Changes to a nanobody against a bacterial DUF192 domain-containing protein

The nanobody covered a largely hydrophobic patch on a bacterial DUF192 domain-containing protein. The patch consisted of β-strands and their adjoining loops, with aromatic and small nonpolar residues in the middle and a few polar groups around the rim. Every structure and outcome described here was computed, and none was measured in an experiment.

Target sequence: MTMRFDAVVSVRFLQSAEGGRRTDIVGQVYACPLFVAGRVFACRVLLQEGRAVLGESYELPVAFLFPEDALAVANVGEGVSLWEGRTIARGRILRVAWRRLQE

Starting nanobody: EVQLVESGGGLVQPGGSLRLSCTTSTSLLRFNILGWYRQAPGKQRELVASIIPGDYTFYADSMKGRFTISRDNARNTVFLEMNNLTTEDTAVYYCNALRVTRNLEEYNYWGQGTQVTVSS

The predicted pose of the binder on its target:
């Protein structure tokens, strides 16, 4: 399965004791709100290994539902959080990809 | 000071419906995420539904198609429509607003809760 992406984030998934999820994420694509620059955006992240283990760090491709709004503020080095009723991962923007107009 | 006030809870028979409302003392546009959580006796508080700018919504899996979150920015009100209720939906329901800063500092605002009881 090929997913187009708008950015790559480097994040660590919080352990349960830190307030994160109780269990690992299983699946190749995970949808969630993403916080950056005081804003929140709907996104999907690609879990290349089919899971995200609590306490581990990953470089995750991210596709935003409306990338123009997100990319206006998602600069490299900006802090990011992933959220599922609470913050479940923290990190930063590693890269921002060019997008084709005819996607 | 930000205040959130829930209403619309009560006693309902299984299969019934309720509409919860949460009125805020300030514009909803000041918040990044608005949501509903619930806590049943002896259980941890759990996310029910959330809504972000652009009216995109996220639901806990157990709410599949039964619950709908929405908002009315003009009235500073967030709603939860609950349909096909069962006894397992009995809980105190809390409205939550979350504001996050550029430094990712989180400020959560909670209402006092409204009781929903599903019983024959």
């Amino acid at each position: 399965m090929t997913m187009r992406f708008d950015a790559v984030v480097s994040v660590r998934f919080l352990q349960s004791a830190e307030g994160g999820r109780r269990t690992d994420i299983v699946g190749q694509v995970y949808a969630c709100p993403l916080f950056v620059a005081g804003r929140v955006f709907a996104c999907r992240v690609l879990l290349q290994e089919g899971r995200a283990v609590l306490g581990e760090s990953y470089e995750l491709p991210v596709a935003f539902l409306f990338p123009e709004d997100a990319l206006a503020v998602a600069n490299v080095g900006e802090g990011v959080s992933l959220w599922e009723g609470r913050t479940i991962a923290r990190g930063r923007i590693l890269r921002v990809a060019w997008r084709r107009l005819q996607e | 000071e930000v205040q959130l006030v829930e209403s619309g809870g009560g006693l309902v028979q299984p299969g019934g419906s309720l509409r919860l409302s949460c009125t805020t003392s300030t514009s909803l546009l000041r918040f990044n995420i608005l949501g509903w959580y619930r806590q049943a006796p002896g259980k941890q508080r759990e996310l029910v539904a959330s809504i972000i700018p652009g009216d995109y919504t996220f639901y806990a899996d157990s709410m599949k198609g039964r619950f709908t979150i929405s908002r009315d920015n003009a009235r500073n009100t967030v709603f939860l429509e609950m349909n096909n209720l069962t006894t397992e939906d009995t809980a105190v329901y809390y409205c939550n607003a979350l504001r996050v800063t550029r430094n990712l500092e989180e400020y959560n605002y909670w209402g006092q809760g409204t009781q929903v009881t599903v019983s024959s």

Residues are numbered sequentially along each chain, without an antibody numbering scheme. All three CDRs met the target, as did framework residues Y37 and L47, which lay against target G85. Each candidate was made from the best design so far and compared with it.

1. The first candidate carried I52V in CDR2, where the isoleucine had packed against target V40, F41 and A42. It was predicted to bind worse and was set aside. The valine kept target V40 and touched P33, but no longer reached F41 or A42, which suggested that isoleucine's extra carbon helped it span this strand.

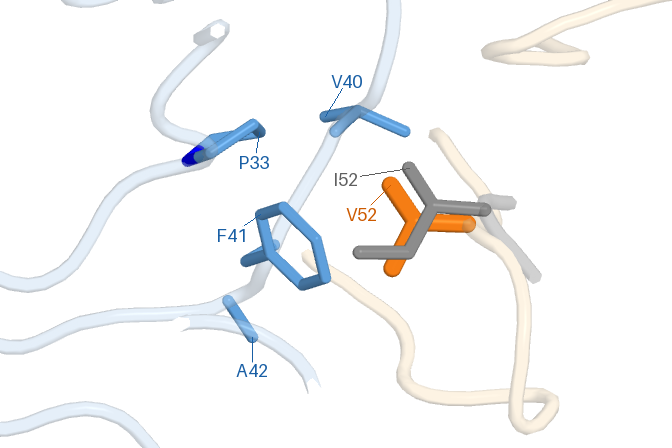
I52V is shown near target P33, V40, F41 and A42, with the old side chain gray, the new one orange and the target's residues blue. Throughout, dashed lines are the polar contacts of just the one model drawn; the text counts only contacts that most of the models share.

2. I33W enlarged a CDR1 residue that sat among target P33, F35, V40 and W83. The calculation strongly disfavored it. No reliable pose emerged, so its contacts were unknown, but an indole ring was probably too large for such an enclosed site.

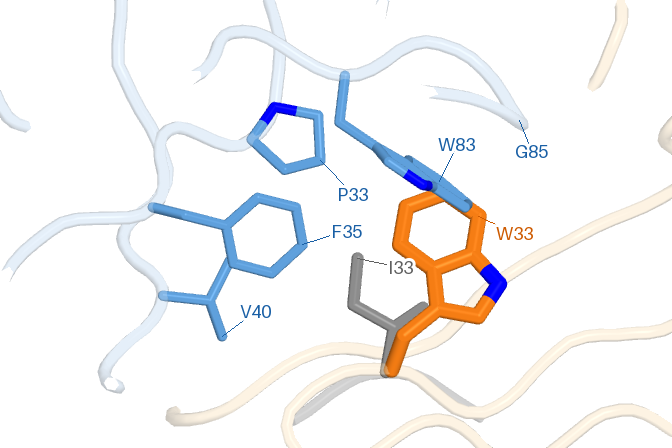
I33W is laid onto the earlier design's pose, with target P33, F35, V40, W83 and G85.

3. L98E replaced the CDR3 leucine that rested on target F35 and W83. By the model, this candidate was far less likely to bind, and it could not be placed with confidence. A carboxylate against those aromatic rings would probably have given up water without gaining a charged partner.

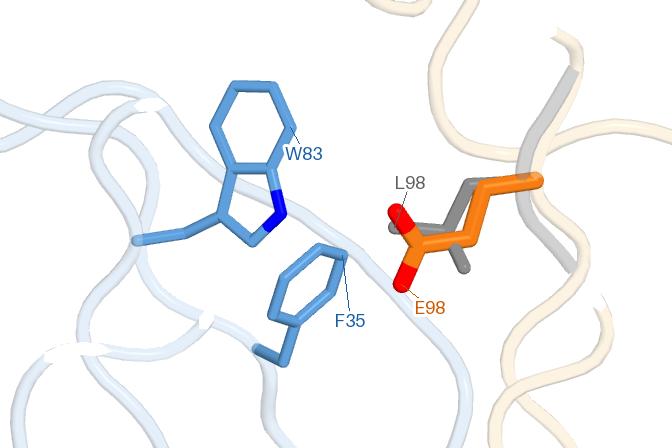
L98E is superimposed on the earlier design's pose beside target F35 and W83.

4. P53N/R102A altered a CDR2 proline that touched target V40 and a CDR3 arginine that lay against target A37 and formed a salt bridge with E78. The pair was predicted to impair binding severely and gave no dependable pose. Losing either the proline's rigidity or the charge pair could have been responsible.

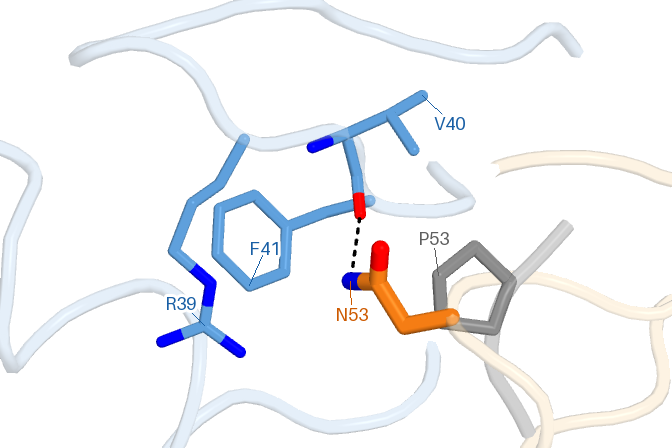
P53N is shown with target R39, V40 and F41.

5. S50I/F58P changed two CDR2 residues: the serine had touched target W83, and the phenylalanine had covered target C32, P33 and A42. Predicted binding was greatly diminished, and the arrangement of the complex was uncertain. Isoleucine may have crowded the tryptophan, while proline removed an aromatic ring and could have distorted the binder's strand.

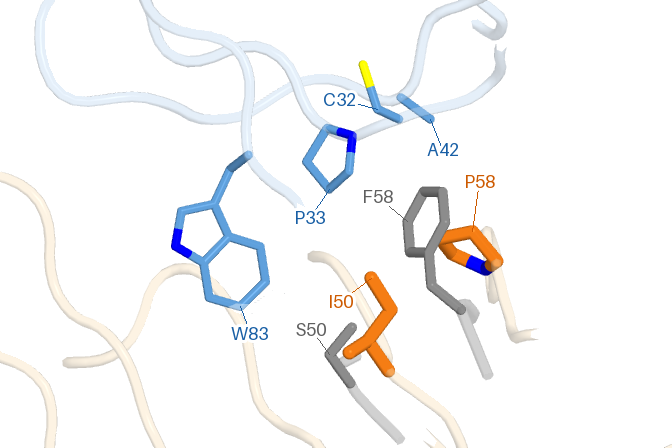
S50I and F58P are shown with target C32, P33, A42 and W83.

6. P53K changed only the proline next to target V40. This candidate was predicted to bind much worse, again without a trustworthy pose. As with the earlier asparagine, a flexible polar residue had replaced a rigid nonpolar one, so the proline probably mattered for loop shape, for covering the valine, or both.

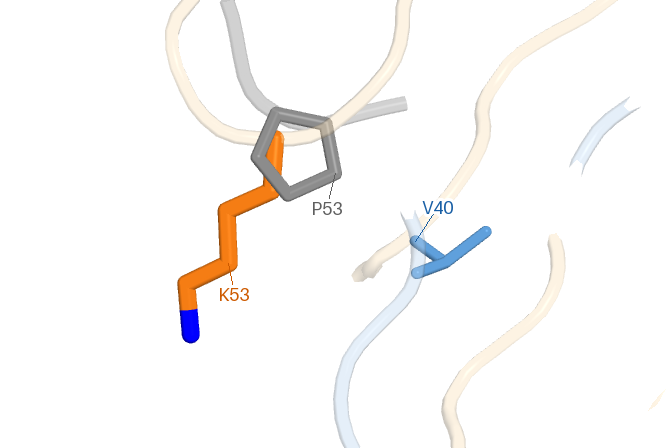
P53K is shown beside target V40.

7. I33L/L98F changed the isoleucine among target P33, F35, V40 and W83, together with the leucine that shared F35 and W83. The calculation disfavored it by a wide margin. Both new residues still met the aromatic pair, but L33 lost target V40, and binder L104 lost target F35 and V80. New contacts from binder N32 to target F35, and a salt bridge from binder E106 to target R90, did not compensate. The new shapes had probably disturbed the packing around F35, though neither change could be blamed alone.

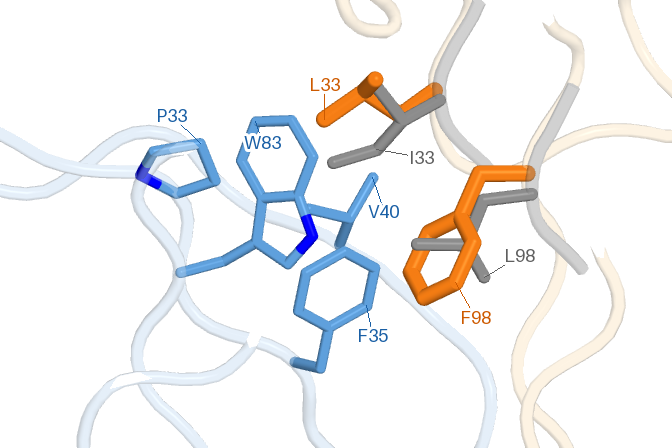
I33L and L98F are shown with target P33, F35, V40 and W83.

8. T101S/L104V trimmed two CDR3 residues. The threonine had only grazed target G38, whereas the leucine had packed against target F35, G79 and V80. The candidate was much less likely to bind, by the model, and its pose was unresolved. Valine may have been too short to reach the leucine's partners, but this pair alone could not establish that.

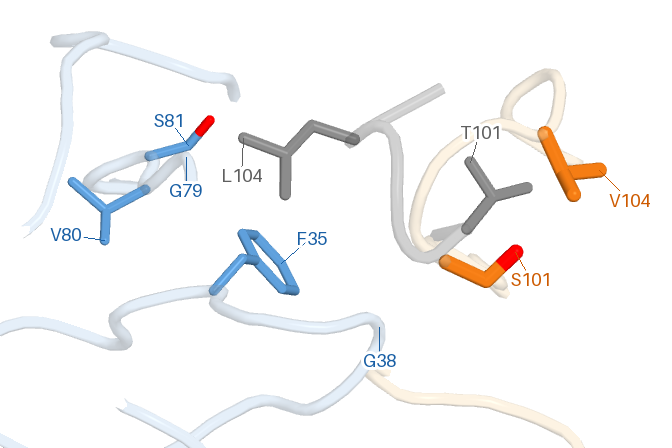
T101S and L104V are laid onto the earlier design's pose, with target F35, G38, G79, V80 and S81.

9. S50L put leucine in place of the CDR2 serine that lay against target W83. It was predicted to diminish binding sharply, and no convincing complex was found. Together with the earlier isoleucine, this suggested that there was too little room for a larger side chain, even a hydrophobic one.

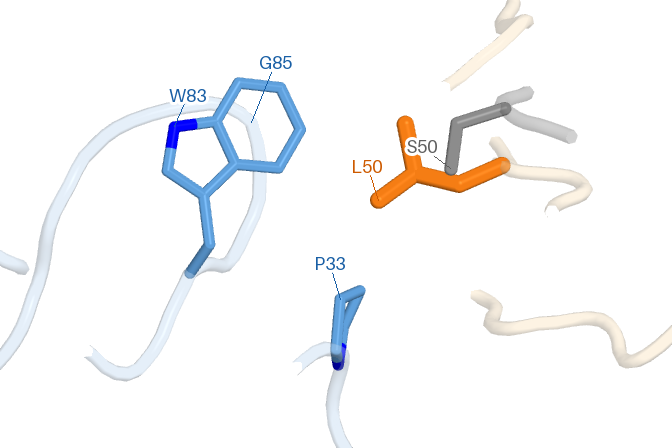
S50L is shown with target P33, W83 and G85.

10. F58Y/T101S added a hydroxyl to the CDR2 ring covering target C32, P33 and A42, and shortened the threonine that brushed target G38. The pair was heavily disfavored by the calculation and had no reliable pose. The tyrosine's hydroxyl may have lacked space or a hydrogen-bond partner, although the serine remained a possible cause.

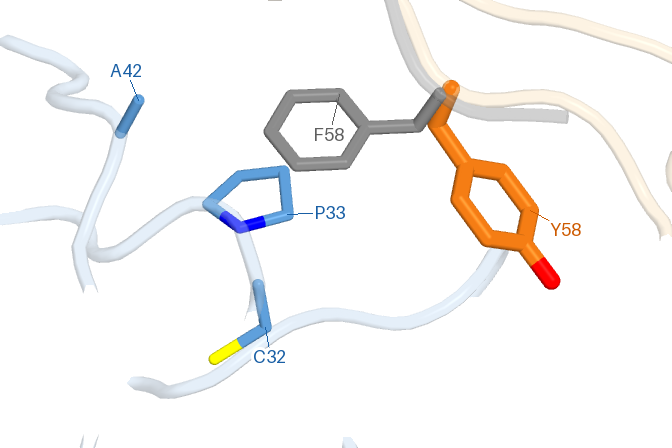
F58Y is overlaid on the earlier design's pose, with target C32, P33 and A42.

11. D55N/L98N changed a CDR2 aspartate with no lasting target contact and the leucine on target F35 and W83. This candidate was predicted to bind far worse and could not be positioned reliably. L98N was the likelier cause because, like the glutamate before it, it put a polar group against the aromatic pair.

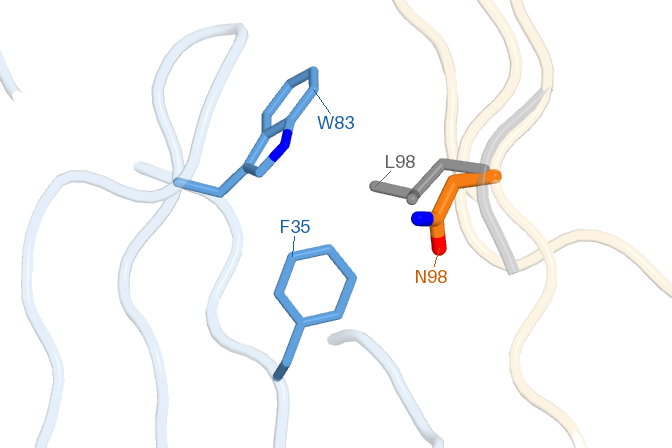
L98N is laid onto the earlier design's pose beside target F35 and W83.

12. T101S alone removed a methyl group from the CDR3 residue that skimmed target G38. It was predicted to improve binding and became the best design so far. The serine touched G38 just as lightly, so the contacts did not explain the gain. The result did point to L104V and F58Y as the likely causes of the losses in candidates 8 and 10.

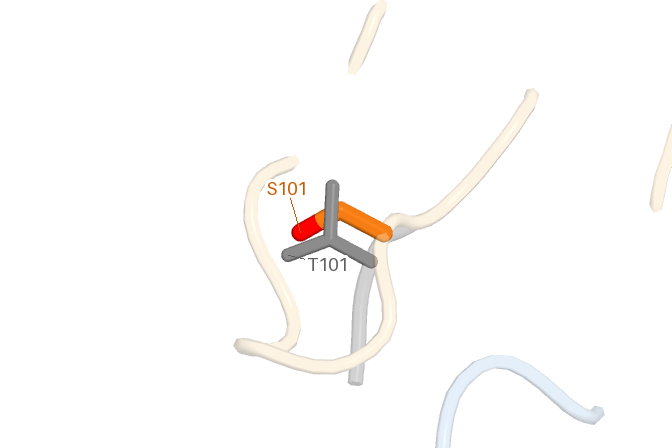
T101S is shown with no target residue close enough to be drawn.

13. L98I/S101R changed the leucine on target F35 and W83 and the new serine at the fringe of target G38. The pair was predicted to impair binding greatly and was dropped. I98 kept target W83 but lost F35, binder I33 lost target P33, and R101 made only glancing contact with G38. Isoleucine's branching close to the backbone may have fitted the aromatic pair poorly, though the arginine could also have contributed.

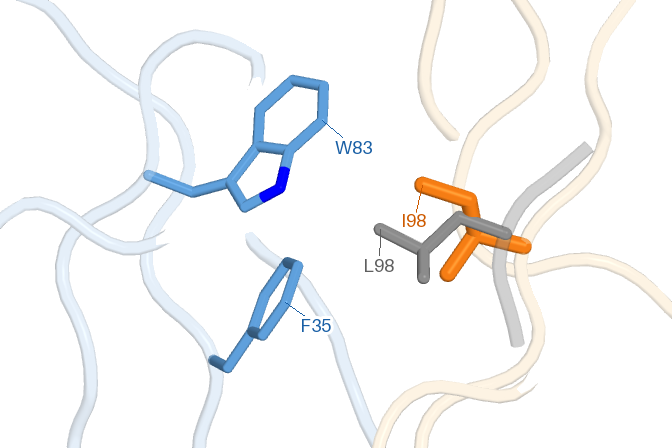
L98I is shown with target F35 and W83.

14. I33V/N103S shortened the CDR1 residue among target P33, F35, V40 and W83, and replaced a CDR3 asparagine that had no regular target contact. The calculation favored this candidate, and both changes were carried forward with S101. V33 retained only target F35 and W83, and S103 stayed clear of the target. A smaller residue at 33 may have eased crowding, which would fit the tryptophan and leucine results, but the credit could not be divided between the two changes.

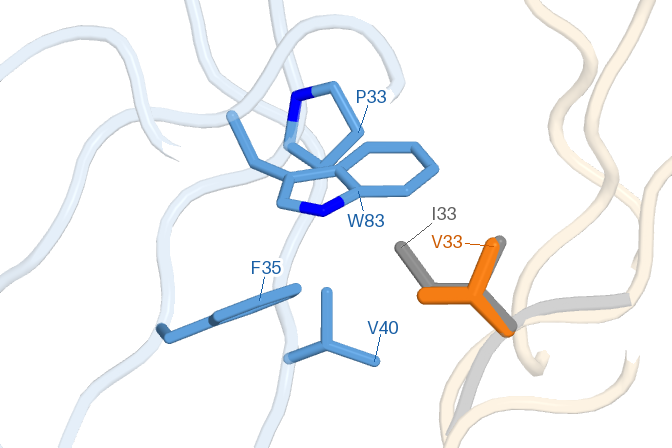
I33V is shown with target P33, F35, V40 and W83.

15. Y56I replaced a CDR2 tyrosine that lay against target A42, L65 and F66. It was predicted to boost binding and joined the best design so far. The isoleucine kept the same partners, while a hydrogen bond from binder Q44 to target R22 disappeared. A compact aliphatic side chain may have suited this nonpolar patch more closely than a phenol, though the contacts gave no clear explanation.

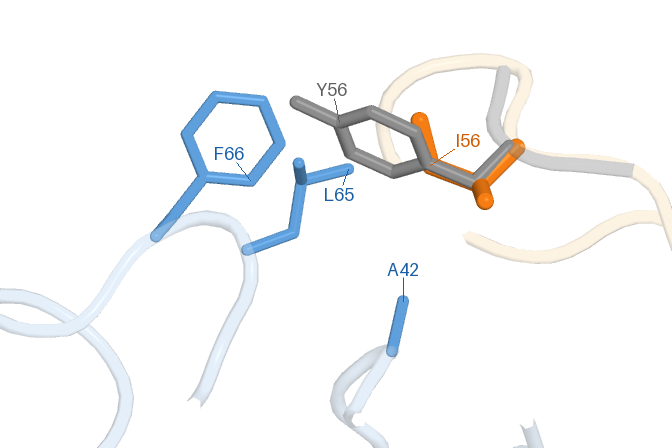
Y56I is shown with target A42, L65 and F66.

16. V33T/S50G changed the valine on target F35 and W83 and the serine beside the same tryptophan. The model rated it less likely to bind, and it was not kept. T33 held both contacts but brought a hydroxyl to the rings, and G50 no longer touched the target consistently. Either the added polarity or the gap left by glycine could have accounted for the loss.

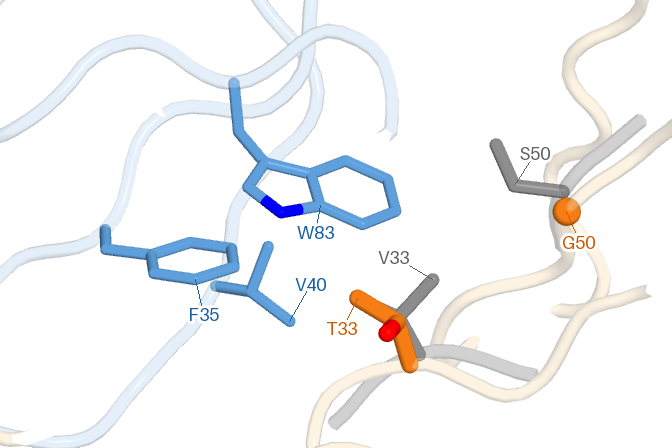
V33T and S50G are shown with target F35, V40 and W83.

17. N32F replaced the CDR1 asparagine that hydrogen-bonded to the backbone of target G38 and touched V40. It was predicted to bind much worse and was discarded. The phenylalanine found no stable contact and the pose shifted, with binder L47 losing target G85 and binder L104 losing target V36. The asparagine's hydrogen bond, which a phenyl ring could not supply, had probably helped hold the nanobody in register.

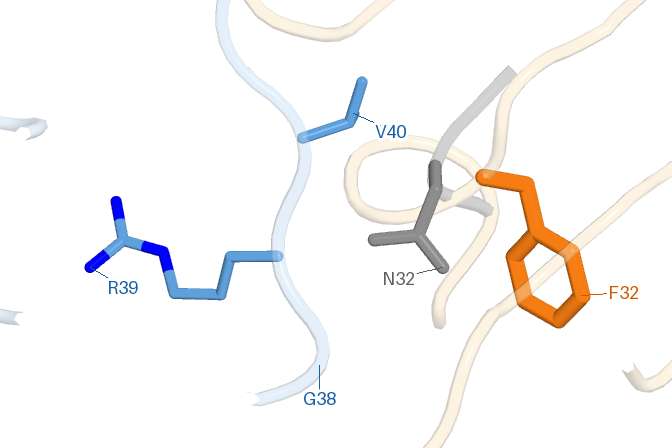
N32F is shown with target G38, R39 and V40.

18. V100L lengthened a CDR3 valine that packed against target F35. Predicted binding was essentially unchanged, so the valine stayed. The leucine kept F35 and reached target G38, but binder N32 lost target V40 and binder L104 lost target G79. These shifts may have offset each other.

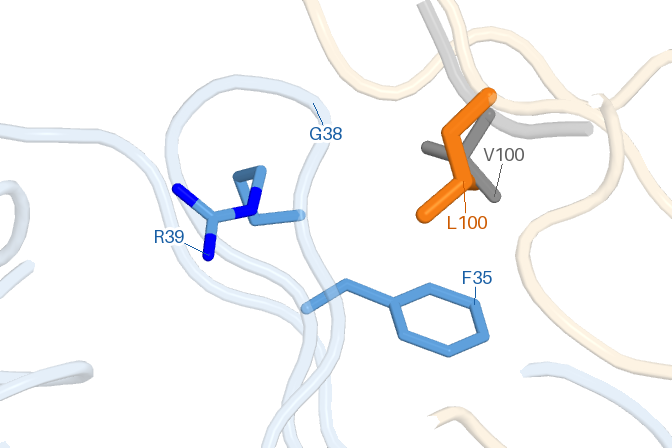
V100L is shown with target F35, G38 and R39.

The best design overall was candidate 15, which carried I33V/Y56I/T101S/N103S. It was predicted to bind far better than the starting nanobody, and its interface was modelled with confidence.

Final nanobody: EVQLVESGGGLVQPGGSLRLSCTTSTSLLRFNVLGWYRQAPGKQRELVASIIPGDITFYADSMKGRFTISRDNARNTVFLEMNNLTTEDTAVYYCNALRVSRSLEEYNYWGQGTQVTVSS

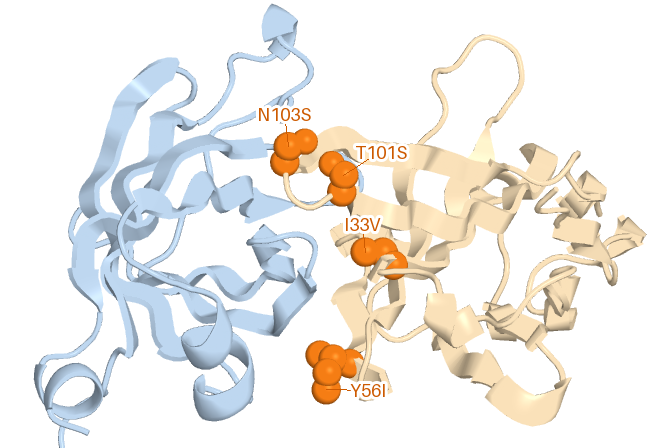
The whole final complex is shown with the target pale blue, the binder pale orange and the side chains that differ from the start as orange spheres.

The predictions favored a closely fitted nonpolar surface over target F35 and W83. On the binder, that meant valine at 33, leucine at 98 and a small serine at 50, with L104 extending the cover to target V36, G79 and V80. Valine and leucine served equally at 100. In CDR2, the calculation favored I52 and P53 over target V40, phenylalanine at 58 over target C32, P33 and A42, and isoleucine at 56 against target L65 and F66. Serine was favored at 101 and accepted at 103, both at the margin of the interface.

Around this core, the favored design kept the hydrogen bond from binder N32 to the backbone of target G38. It also kept the links from binder Y37 to target G85, binder R102 to target E78 and binder E106 to target T87, none of which was tested alone. The predictions argued against extra bulk at 33 or 50, an aromatic ring at 32, shortening 52 or 104, and replacing P53, F58 or L98, although several of those warnings rested on paired changes. Even small departures in shape or polarity within the hydrophobic core often carried a large predicted cost.